# Fitting a nanobody to a haloacid dehalogenase

A protein surface that mixes charged and oily side chains poses a chemical problem. Covering its hydrophobic groups is favorable, but stripping water from the neighboring charges is costly unless the binder supplies polar partners. Here the surface belongs to a haloacid dehalogenase from Chloroflexota, and the binder is a nanobody with three binding loops, CDR1, CDR2 and CDR3.

Target sequence: MAIHAVIFDLGGTLIDWPDWDEDVLRRWGLSYDYLRAKAPDRDWPAKECYVDAMRGAELAHWQRVNTIQASATPEEVLQEGFQTLGCTVSDAELRIALDGYGQAVNGWAMVFPDAVPTLLSLRKQGYRIGLLSNTWWAAAWHNSDLATHGLDSLLDVVLYTSELPHSKPHPEVFRIVSKLLEVDPSECIMVGDRLVDDVSGALGAGMRGIWKKTPYPWPEPAHIQPTAIITHLAELLPLLETLNMQ

Starting nanobody: QVQLVESGGGLVQAGGSLRLSCAASRRIISRLAMAWFRQAPGKEREFVAKISSDGSSTTYGDSVKGRFTISRDNAEYLVYLQMDSLKPEDTAVYYCAAIYGFGRFNRERQFDYWGQGTQVTVSS

Predicted structure:
């Protein structure tokens, strides 16, 4: 079956967040500073406690994604962090905390140099293009990054699991993206840096899957056989032309 | 099961304004993109407007751009369609609809959840 749609993961595939391990703690700290400034009448926990609790909630979310393919909204993640802190927060306080984190992470993402040229070339050849990202972040935060890097106008469908009932590799999220693209799953190919989430998820939904390898040590179970392996997005269009000739 | 109920329809003179509301029965609506469609007598349903689940992205049909505004209040499980500068050709039954995800295609068949509709009549 010929390929008519290409679906991309976001992080590690089209964009990345430089120095993640170092910067994520600093950005949670910035979000705390915003919270203190905008809600000064409350006795908030110390910054270190806040950062630890919110980072812990974030990591717990990823554990649930990895084990049961759960999804979460940004509100749910921050509420879990506040629960760890023993804080009951109003809707208004939660909104301020969310705004603080959204501002703290704004401008952090960097686009891979070949992302925009690759998407442009795929569109020129008539491919429909989707995005399917495991994230707890608000759509607005990611959409701001897409707009900043000129990606938003190049995507026909954008799907964040913070707005879905499940996360990759659950087959339902792949079926939703193919429905929105109006292309049968057998005509779709997923491109992502995670062999389990992206490639096995796509294969399980009746799609093909390209593994874009990165230096990050994601799990690599041997039983998952990608359709192809690339290291740079620029390899993608020639590969698709070869696959469609077969 | 998500249930959607439209209200705010009625009779209005050309050049007037009307605000439609769509109430949802479940909190899950806050994860759904929401849309308005309309169906004039003897015609197929036409896309009017769509809004992403968090309200950050909107799309409008060409015939209503600049005149209609879609918005949402997720705390109250409500979606609105503000209709200004109404024309007789805006006369239709207006339907609220919902789907997971947000894309550039606005086909009726993509939407999983639908309301019963509310009549809007624009007199000349």
């Amino acid at each position: 079956m010929a390929i008519h749609a290409v679906i991309f993961d976001l992080g590690g595939t089209l964009i990345d967040w430089p120095d993640w391990d170092e910067d994520v703690l600093r950005r949670w700290g910035l979000s705390y500073d915003y919270l203190r400034a905008k809600a000064p009448d409350r006795d908030w926990p110390a910054k270190e406690c806040y950062v630890d609790a919110m980072r812990g909630a974030e990591l717990a979310h990823w554990q649930r994604v990895n084990t049961i393919q759960a999804s979460a909204t940004p509100e749910e993640v921050l509420q879990e962090g506040f629960q760890t802190l023993g804080c009951t927060v109003s809707d208004a306080e939660l909104r301020i905390a969310l705004d603080g984190y959204g501002q703290a992470v704004n401008g952090w993402a960097m686009v891979f140099p070949d992302a925009v040229p690759t998407l442009l070339s795929l569109r020129k050849q008539g491919y429909r293009i989707g995005l399917l990202s495991n994230t707890w972040w608000a759509a607005a935060w990611h959409n701001s990054d897409l707009a900043t890097h000129g990606l938003d106008s190049l995507l026909d469908v954008v799907l964040y699991t913070s707005e879905l009932p499940h996360s990759k590799p659950h087959p339902e999220v792949f079926r939703i993206v193919s429905k929105l693209l109006e292309v049968d799953p057998s005509e779709c190919i997923m491109v992502g840096d995670r062999l389990v989430d992206d490639v096995s998820g796509a294969l399980g939904a009746g799609m093909r899957g390209i593994w874009k390898k990165t230096p990050y040590p994601w799990p690599e179970p041997a039983h998952i056989q990608p359709t192809a392996i690339i290291t740079h997005l620029a390899e993608l269009l020639p590969l698709l032309e070869t696959l469609n000739m077969q | 099961q998500v249930q959607l109920v439209e209200s705010g329809g009625g009779l209005v003179q050309a050049g007037g304004s009307l605000r439609l509301s769509c109430a949802a029965s479940r909190r899950i609506i806050s994860r759904l993109a929401m849309a308005w469609f309309r169906q004039a007598p003897g015609k197929e349903r036409e896309f009017v407007a769509k809004i992403s689940s968090d309200g950050s992205s909107t799309t409008y049909g060409d015939s209503v751009k600049g005149r209609f505004t879609i918005s949402r209040d997720n705390a109250e499980y409500l979606v609105y369609l503000q209709m200004d500068s109404l024309k007789p050709e805006d006369t239709a039954v207006y339907y609220c609809a919902a789907i997971y995800g947000f894309g550039r295609f606005n086909r009726e068949r993509q939407f999983d959840y639908w309301g019963q509709g509310t009549q809007v009549t624009v007199s000349s």

All structures and outcomes here come from computation, with none measured by experiment. Residues are numbered sequentially along each chain, without an antibody numbering scheme. Each design is made from and compared with the best so far, called the working design.

## The loops facing the target

Design 1. Does changing the binder's phenylalanine 105 to arginine render it less effective at binding?

Result: Yes, it is predicted to be far less effective. Phe105 in CDR3 rests against target Arg128, Leu181 and Glu182, whereas the variant cannot be placed reliably on the target. Repulsion between the new arginine and Arg128 is one possible cause. Phe105 stays.

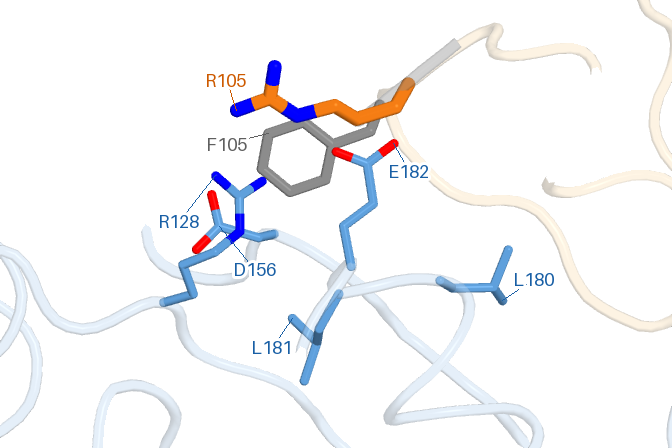
Phenylalanine 105 to arginine near target Arg128, Leu181 and Glu182, with the old side chain gray, the new one orange and target residues blue. In every panel, a dashed line is a polar contact in that particular model; the text counts only contacts that most of the models share.

Design 2. True or false: with serine 53 to arginine and tyrosine 100 to methionine, the nanobody no longer binds as well as the working design.

Result: True, predicted binding is much weaker. Binder Ser53 hydrogen-bonds to target Glu163, and binder Tyr100 covers target Leu164, Pro165 and Ile176. The variant yields no trustworthy complex, so the loss cannot be traced to either replacement. Both are dropped.

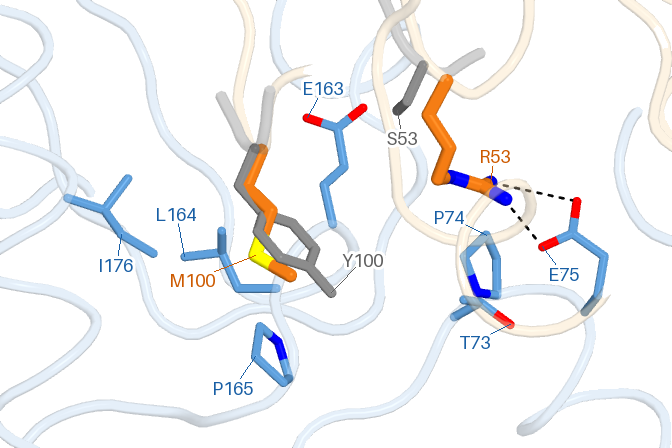
Serine 53 to arginine and tyrosine 100 to methionine, with target Glu163, Leu164, Pro165 and Ile176.

Design 3. Can a variant with arginine 31 to tyrosine and glycine 103 to phenylalanine out-bind the working design?

Result: No, it is predicted to fall far short. Binder Arg31 in CDR1 forms a salt bridge with target Glu76, lies against Glu163, and hydrogen-bonds to Ser71 and the Leu164 backbone. Binder Gly103 only grazes target Asp156 and Val157. Either new ring might be hard to accommodate, but the variant's position is too uncertain to tell. The starting sequence stands.

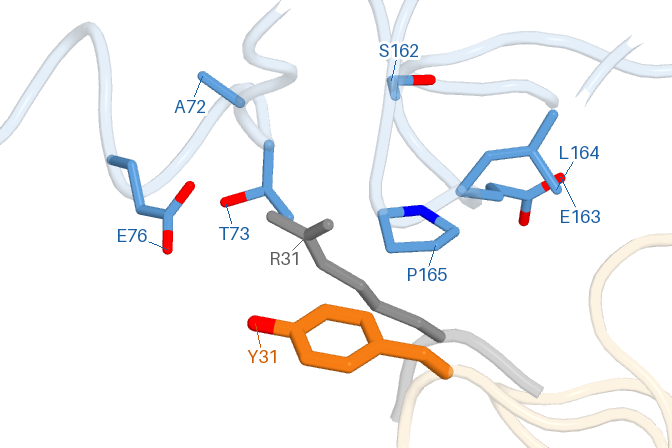
Arginine 31 to tyrosine, with target Thr73, Glu76, Glu163 and Leu164.

## The helices and the neighboring strand

Design 4. Serine 57 to tryptophan with glutamine 110 to leucine: good idea or bad idea for binding?

Result: Good idea, as predicted affinity rises sharply. Binder Ser57 in CDR2 has no lasting contact, while Trp57 lies against target Asn143, Leu146, Asp152 and Val158. Binder Gln110 hydrogen-bonds to target Glu182 and the backbones of Lys179 and Leu180. Leu110 has a backbone hydrogen bond to Lys179 and presses against Lys179 and Glu182.

Elsewhere, binder Asp54 gains a hydrogen bond to target Asn143, while binder Arg31 loses its bond to target Leu164 and binder Tyr100 leaves target Ile176. Greater burial of nonpolar surface probably helps, though neither replacement can be credited alone. Both enter the working design.

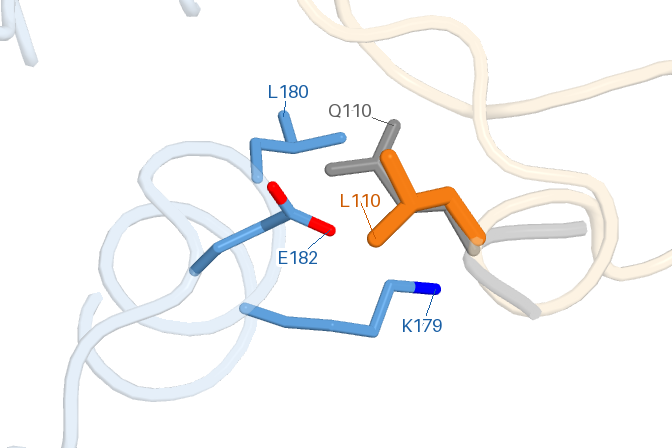
Glutamine 110 to leucine, with target Lys179, Leu180 and Glu182.

Design 5. Is phenylalanine 102 to tryptophan deleterious to binding?

Result: No, it is predicted to be advantageous. Either binder residue makes a backbone-to-backbone hydrogen bond with Val158 in a target strand, so the direct contacts do not explain the gain. Binder Arg104 no longer sits close to target Arg128, which may relieve repulsion. Trp102 is carried forward.

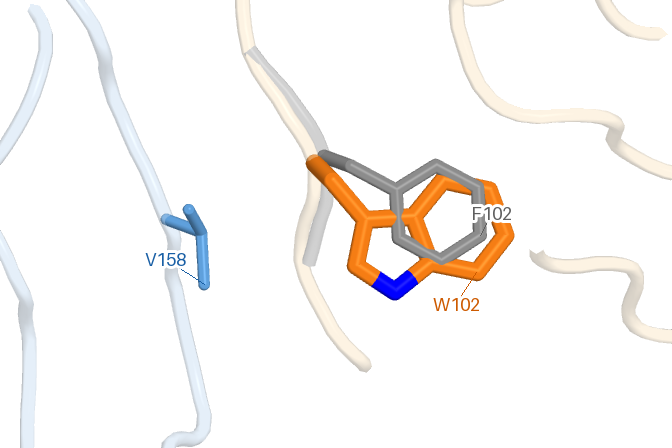
Phenylalanine 102 to tryptophan beside target Val158.

## Around target Lys179 and Glu182

Design 6. Rank serine 30 to glycine plus phenylalanine 105 to glycine against the working design: which binds more strongly?

Result: Neither, as they look about equivalent in the prediction. Binder Ser30 has no stable partner, and Gly30 merely brushes target Glu163. Binder Gly105 gives up the ring's contacts with target Arg128 and Leu181 and scarcely reaches Glu182. Binder Tyr100 gains contact with Glu163, while binder Arg107 stops leaning on Glu182. The ring seems dispensable, although compensation is possible. Neither replacement is kept.

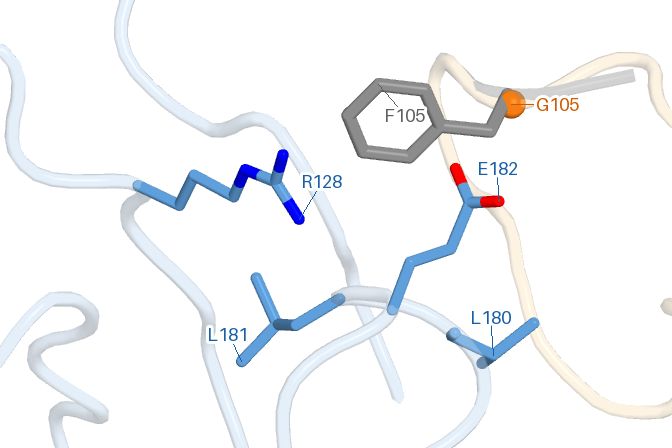
Phenylalanine 105 to glycine, with target Arg128, Leu180, Leu181 and Glu182.

Design 7. Does aspartate 112 to glycine make the nanobody a less effective binder?

Result: Yes, it is computed to be less effective. Binder Asp112 forms a salt bridge with target Lys179, which glycine cannot replace. Binder Leu110 also loses its backbone hydrogen bond to that lysine. Binder Arg31 regains its bond to target Leu164, apparently too little compensation. Asp112 stays.

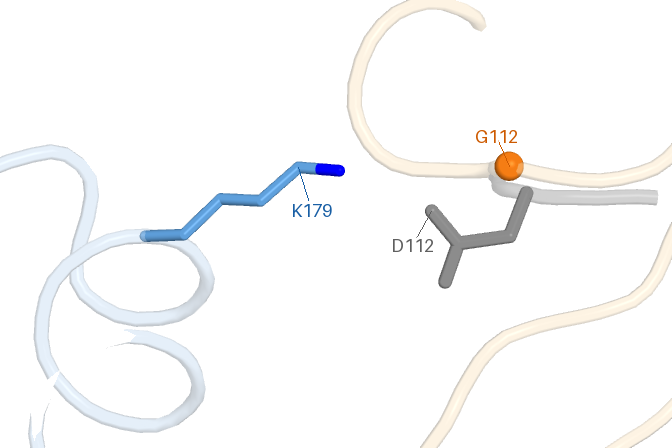
Aspartate 112 to glycine beside target Lys179.

Design 8. True or false: with leucine 110 to isoleucine, the nanobody binds less well than the working design.

Result: True, modelled binding weakens. Binder Ile110 keeps the backbone hydrogen bond to target Lys179 and the contact with Glu182, but rests on Leu180 instead of Lys179. Other contacts shift too, with binder Arg31 gaining hydrogen bonds and binder Asp54 leaving target Ala140. Branching nearer the backbone may suit this spot less well. Leu110 stays.

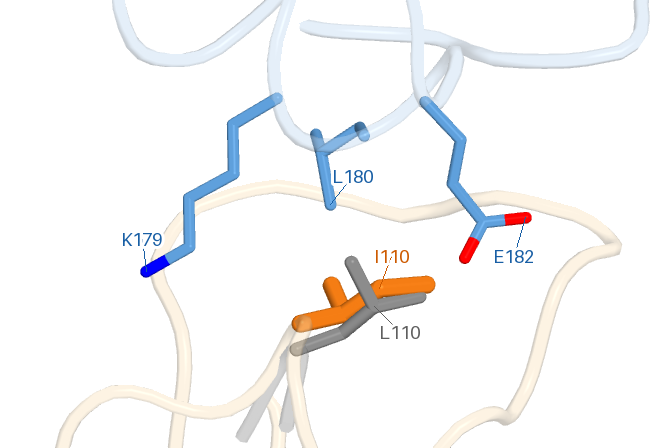
Leucine 110 to isoleucine, with target Lys179, Leu180 and Glu182.

## CDR2 and the base of CDR3

Design 9. Can the tryptophan 57 to tyrosine variant out-bind the working design?

Result: No, the prediction is roughly a tie. Binder Trp57 touches target Asn143, Asp152 and Val158, whereas Tyr57 keeps only Asn143. Binder Tyr100 gains contact with target Glu163, which may offset the loss, or a smaller aromatic ring may simply suffice. Trp57 is retained.

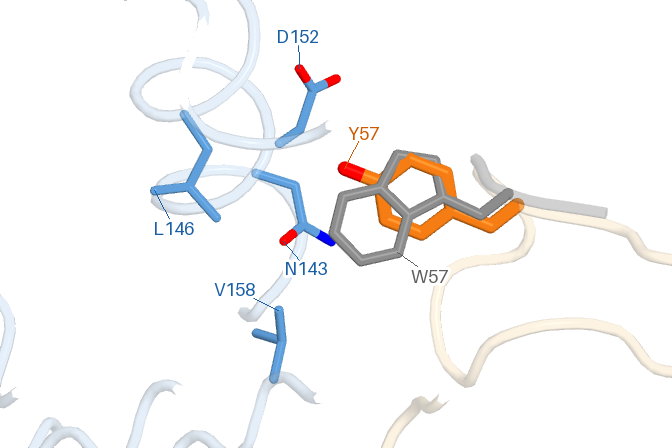
Tryptophan 57 to tyrosine, with target Asn143, Leu146, Asp152 and Val158.

Design 10. Is serine 53 to histidine a good idea or a bad one for binding?

Result: A bad one, since predicted binding drops. Binder His53 preserves serine's hydrogen bond to target Glu163 and adds packing against Ala139 and Glu163. However, neighboring binder Asp54 loses contact with target Ala140, suggesting that the bulkier ring disturbs the loop's fit. Ser53 stays.

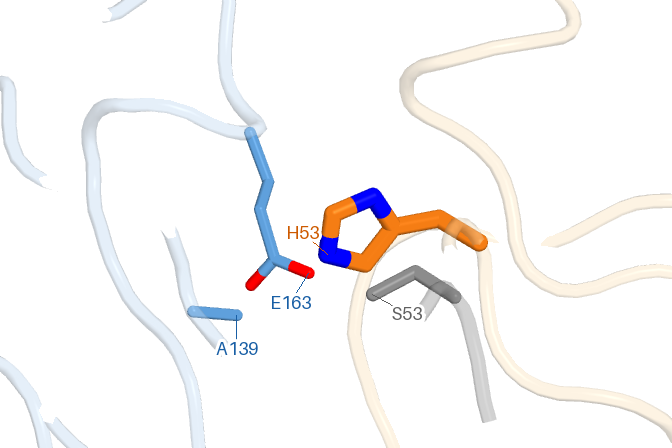
Serine 53 to histidine, with target Ala139 and Glu163.

Design 11. Is leucine 110 to isoleucine, combined with aspartate 112 to threonine, deleterious to binding?

Result: Yes, the pair is predicted to be deleterious. Binder Ile110 touches target Leu180 and Glu182 but lacks leucine's packing and backbone hydrogen bond with Lys179. Binder Thr112 offers that lysine a hydrogen bond in place of a salt bridge. Among other shifts, binder Trp57 leaves target Val158. A looser hold on Lys179 plausibly contributes, and both replacements are dropped.

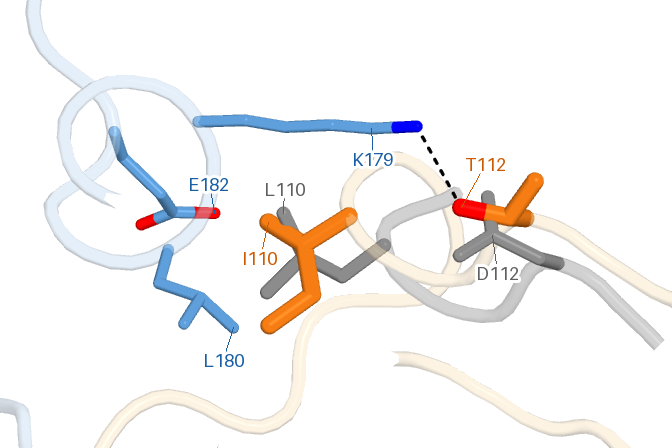
Leucine 110 to isoleucine and aspartate 112 to threonine, with target Lys179, Leu180 and Glu182.

## The target's Glu163 loop and the middle of CDR3

Design 12. Rank arginine 31 to proline against the working design: which binds more strongly?

Result: Neither, as their computed binding is about the same. In the working design, binder Arg31 lies against target Thr73 and Glu163 without its original salt bridge. Pro31 keeps the Glu163 contact, so the positive charge appears to add little here. Arg31 is retained.

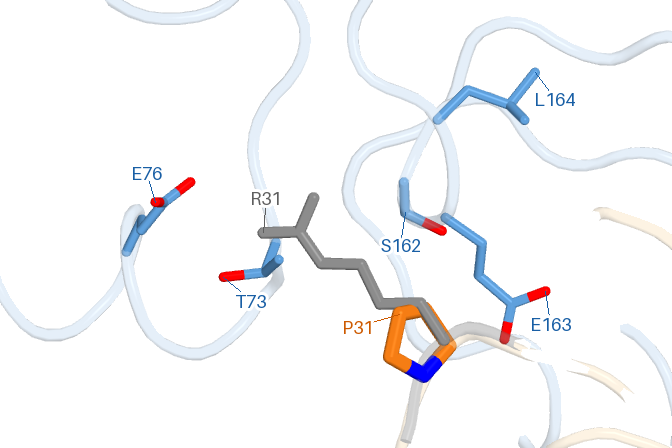
Arginine 31 to proline, with target Thr73, Glu76 and Glu163.

Design 13. Does glycine 103 to threonine render the binder less effective?

Result: No, it is predicted to be more effective. Binder Gly103 hardly reaches target Asp156 and Val157, whereas Thr103 settles against target Leu180 and hydrogen-bonds to its backbone. Threonine carries both a hydroxyl and a methyl group, which likely suits this double role. Binder Ile99 gives up its own contact with Leu180, while binder Trp57 and Phe105 gain contacts with target Leu146 and Asp156, respectively. Thr103 joins the working design.

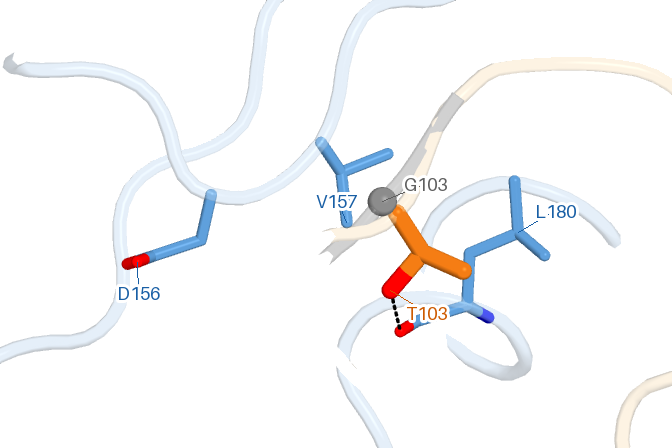
Glycine 103 to threonine, with target Asp156, Val157 and Leu180.

Design 14. True or false: with tryptophan 102 to isoleucine, the nanobody no longer binds as well as the working design.

Result: True, it is expected to bind less well. Binder Ile102 keeps the backbone hydrogen bond with target Val158 and even adds packing there. Yet binder Trp57 loses target Asn143 and Leu146, and binder Phe105 loses target Glu182. The large ring at 102 may help position the surrounding loops. Trp102 stays.

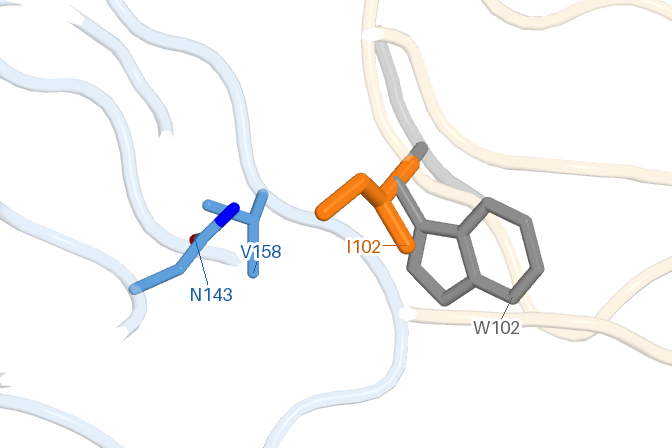
Tryptophan 102 to isoleucine, with target Asn143 and Val158.

Design 15. Can the serine 53 to valine variant out-bind the working design?

Result: No, its predicted binding falls short. Binder Val53 touches target Glu163 but has no hydroxyl to preserve serine's hydrogen bond. Covering a carboxylate while removing its partner is probably costly. Binder Arg31 also leaves target Thr73, and new contacts from binder Asp54 and Ser56 to target Ala139 and Asn143, respectively, evidently do not compensate. Ser53 stays.

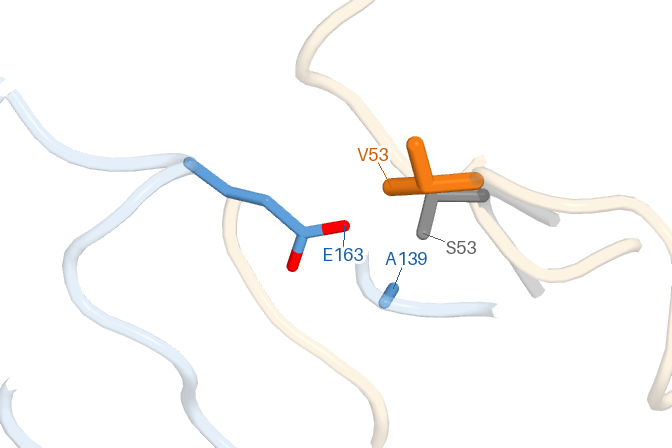
Serine 53 to valine, with target Ala139 and Glu163.

## The whole interface

The best design overall is design 13, which carries serine 57 to tryptophan, phenylalanine 102 to tryptophan, glycine 103 to threonine and glutamine 110 to leucine. Its interface is modelled with confidence, and it is predicted to bind far better than the starting nanobody.

Final sequence: QVQLVESGGGLVQAGGSLRLSCAASRRIISRLAMAWFRQAPGKEREFVAKISSDGSWTTYGDSVKGRFTISRDNAEYLVYLQMDSLKPEDTAVYYCAAIYGWTRFNRERLFDYWGQGTQVTVSS

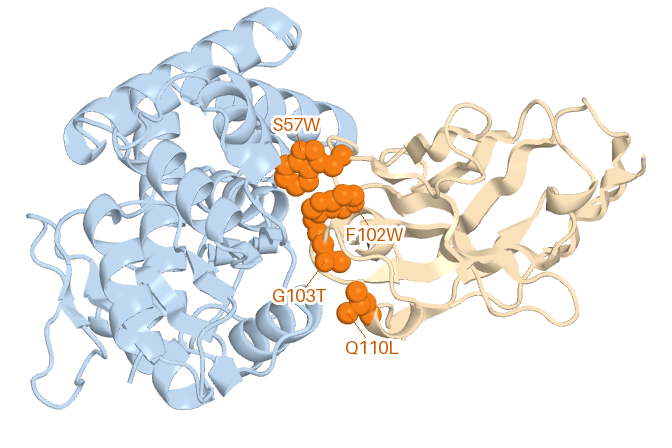
The whole final complex, with the target pale blue, the binder pale orange and side chains that differ from the start as orange spheres.

The predictions favor a binder that combines nonpolar packing with partners for the target's charges. In CDR2, they favor a small hydrogen-bonding serine at 53 facing target Glu163, and an aromatic ring at 57 against target Asn143, where tryptophan and tyrosine perform similarly.

In CDR3, they favor tryptophan at 102 beside target Val158, threonine at 103 against target Leu180, and leucine at 110 with aspartate at 112 around target Lys179. Binder Tyr100 covers target Glu163 and Leu164, binder Arg104 pairs with target Asp156, and binder Arg107 and Arg109 pair with target Glu182, although no design tests these binder residues individually.

Binder positions 31 and 105 appear more forgiving, but the predictions argue against arginine at 105. They also disfavor histidine or valine at 53, isoleucine at 102 or 110, and removal of the negative charge at 112. Extra contact at one position is not enough if it costs a hydrogen bond or loosens the fit elsewhere.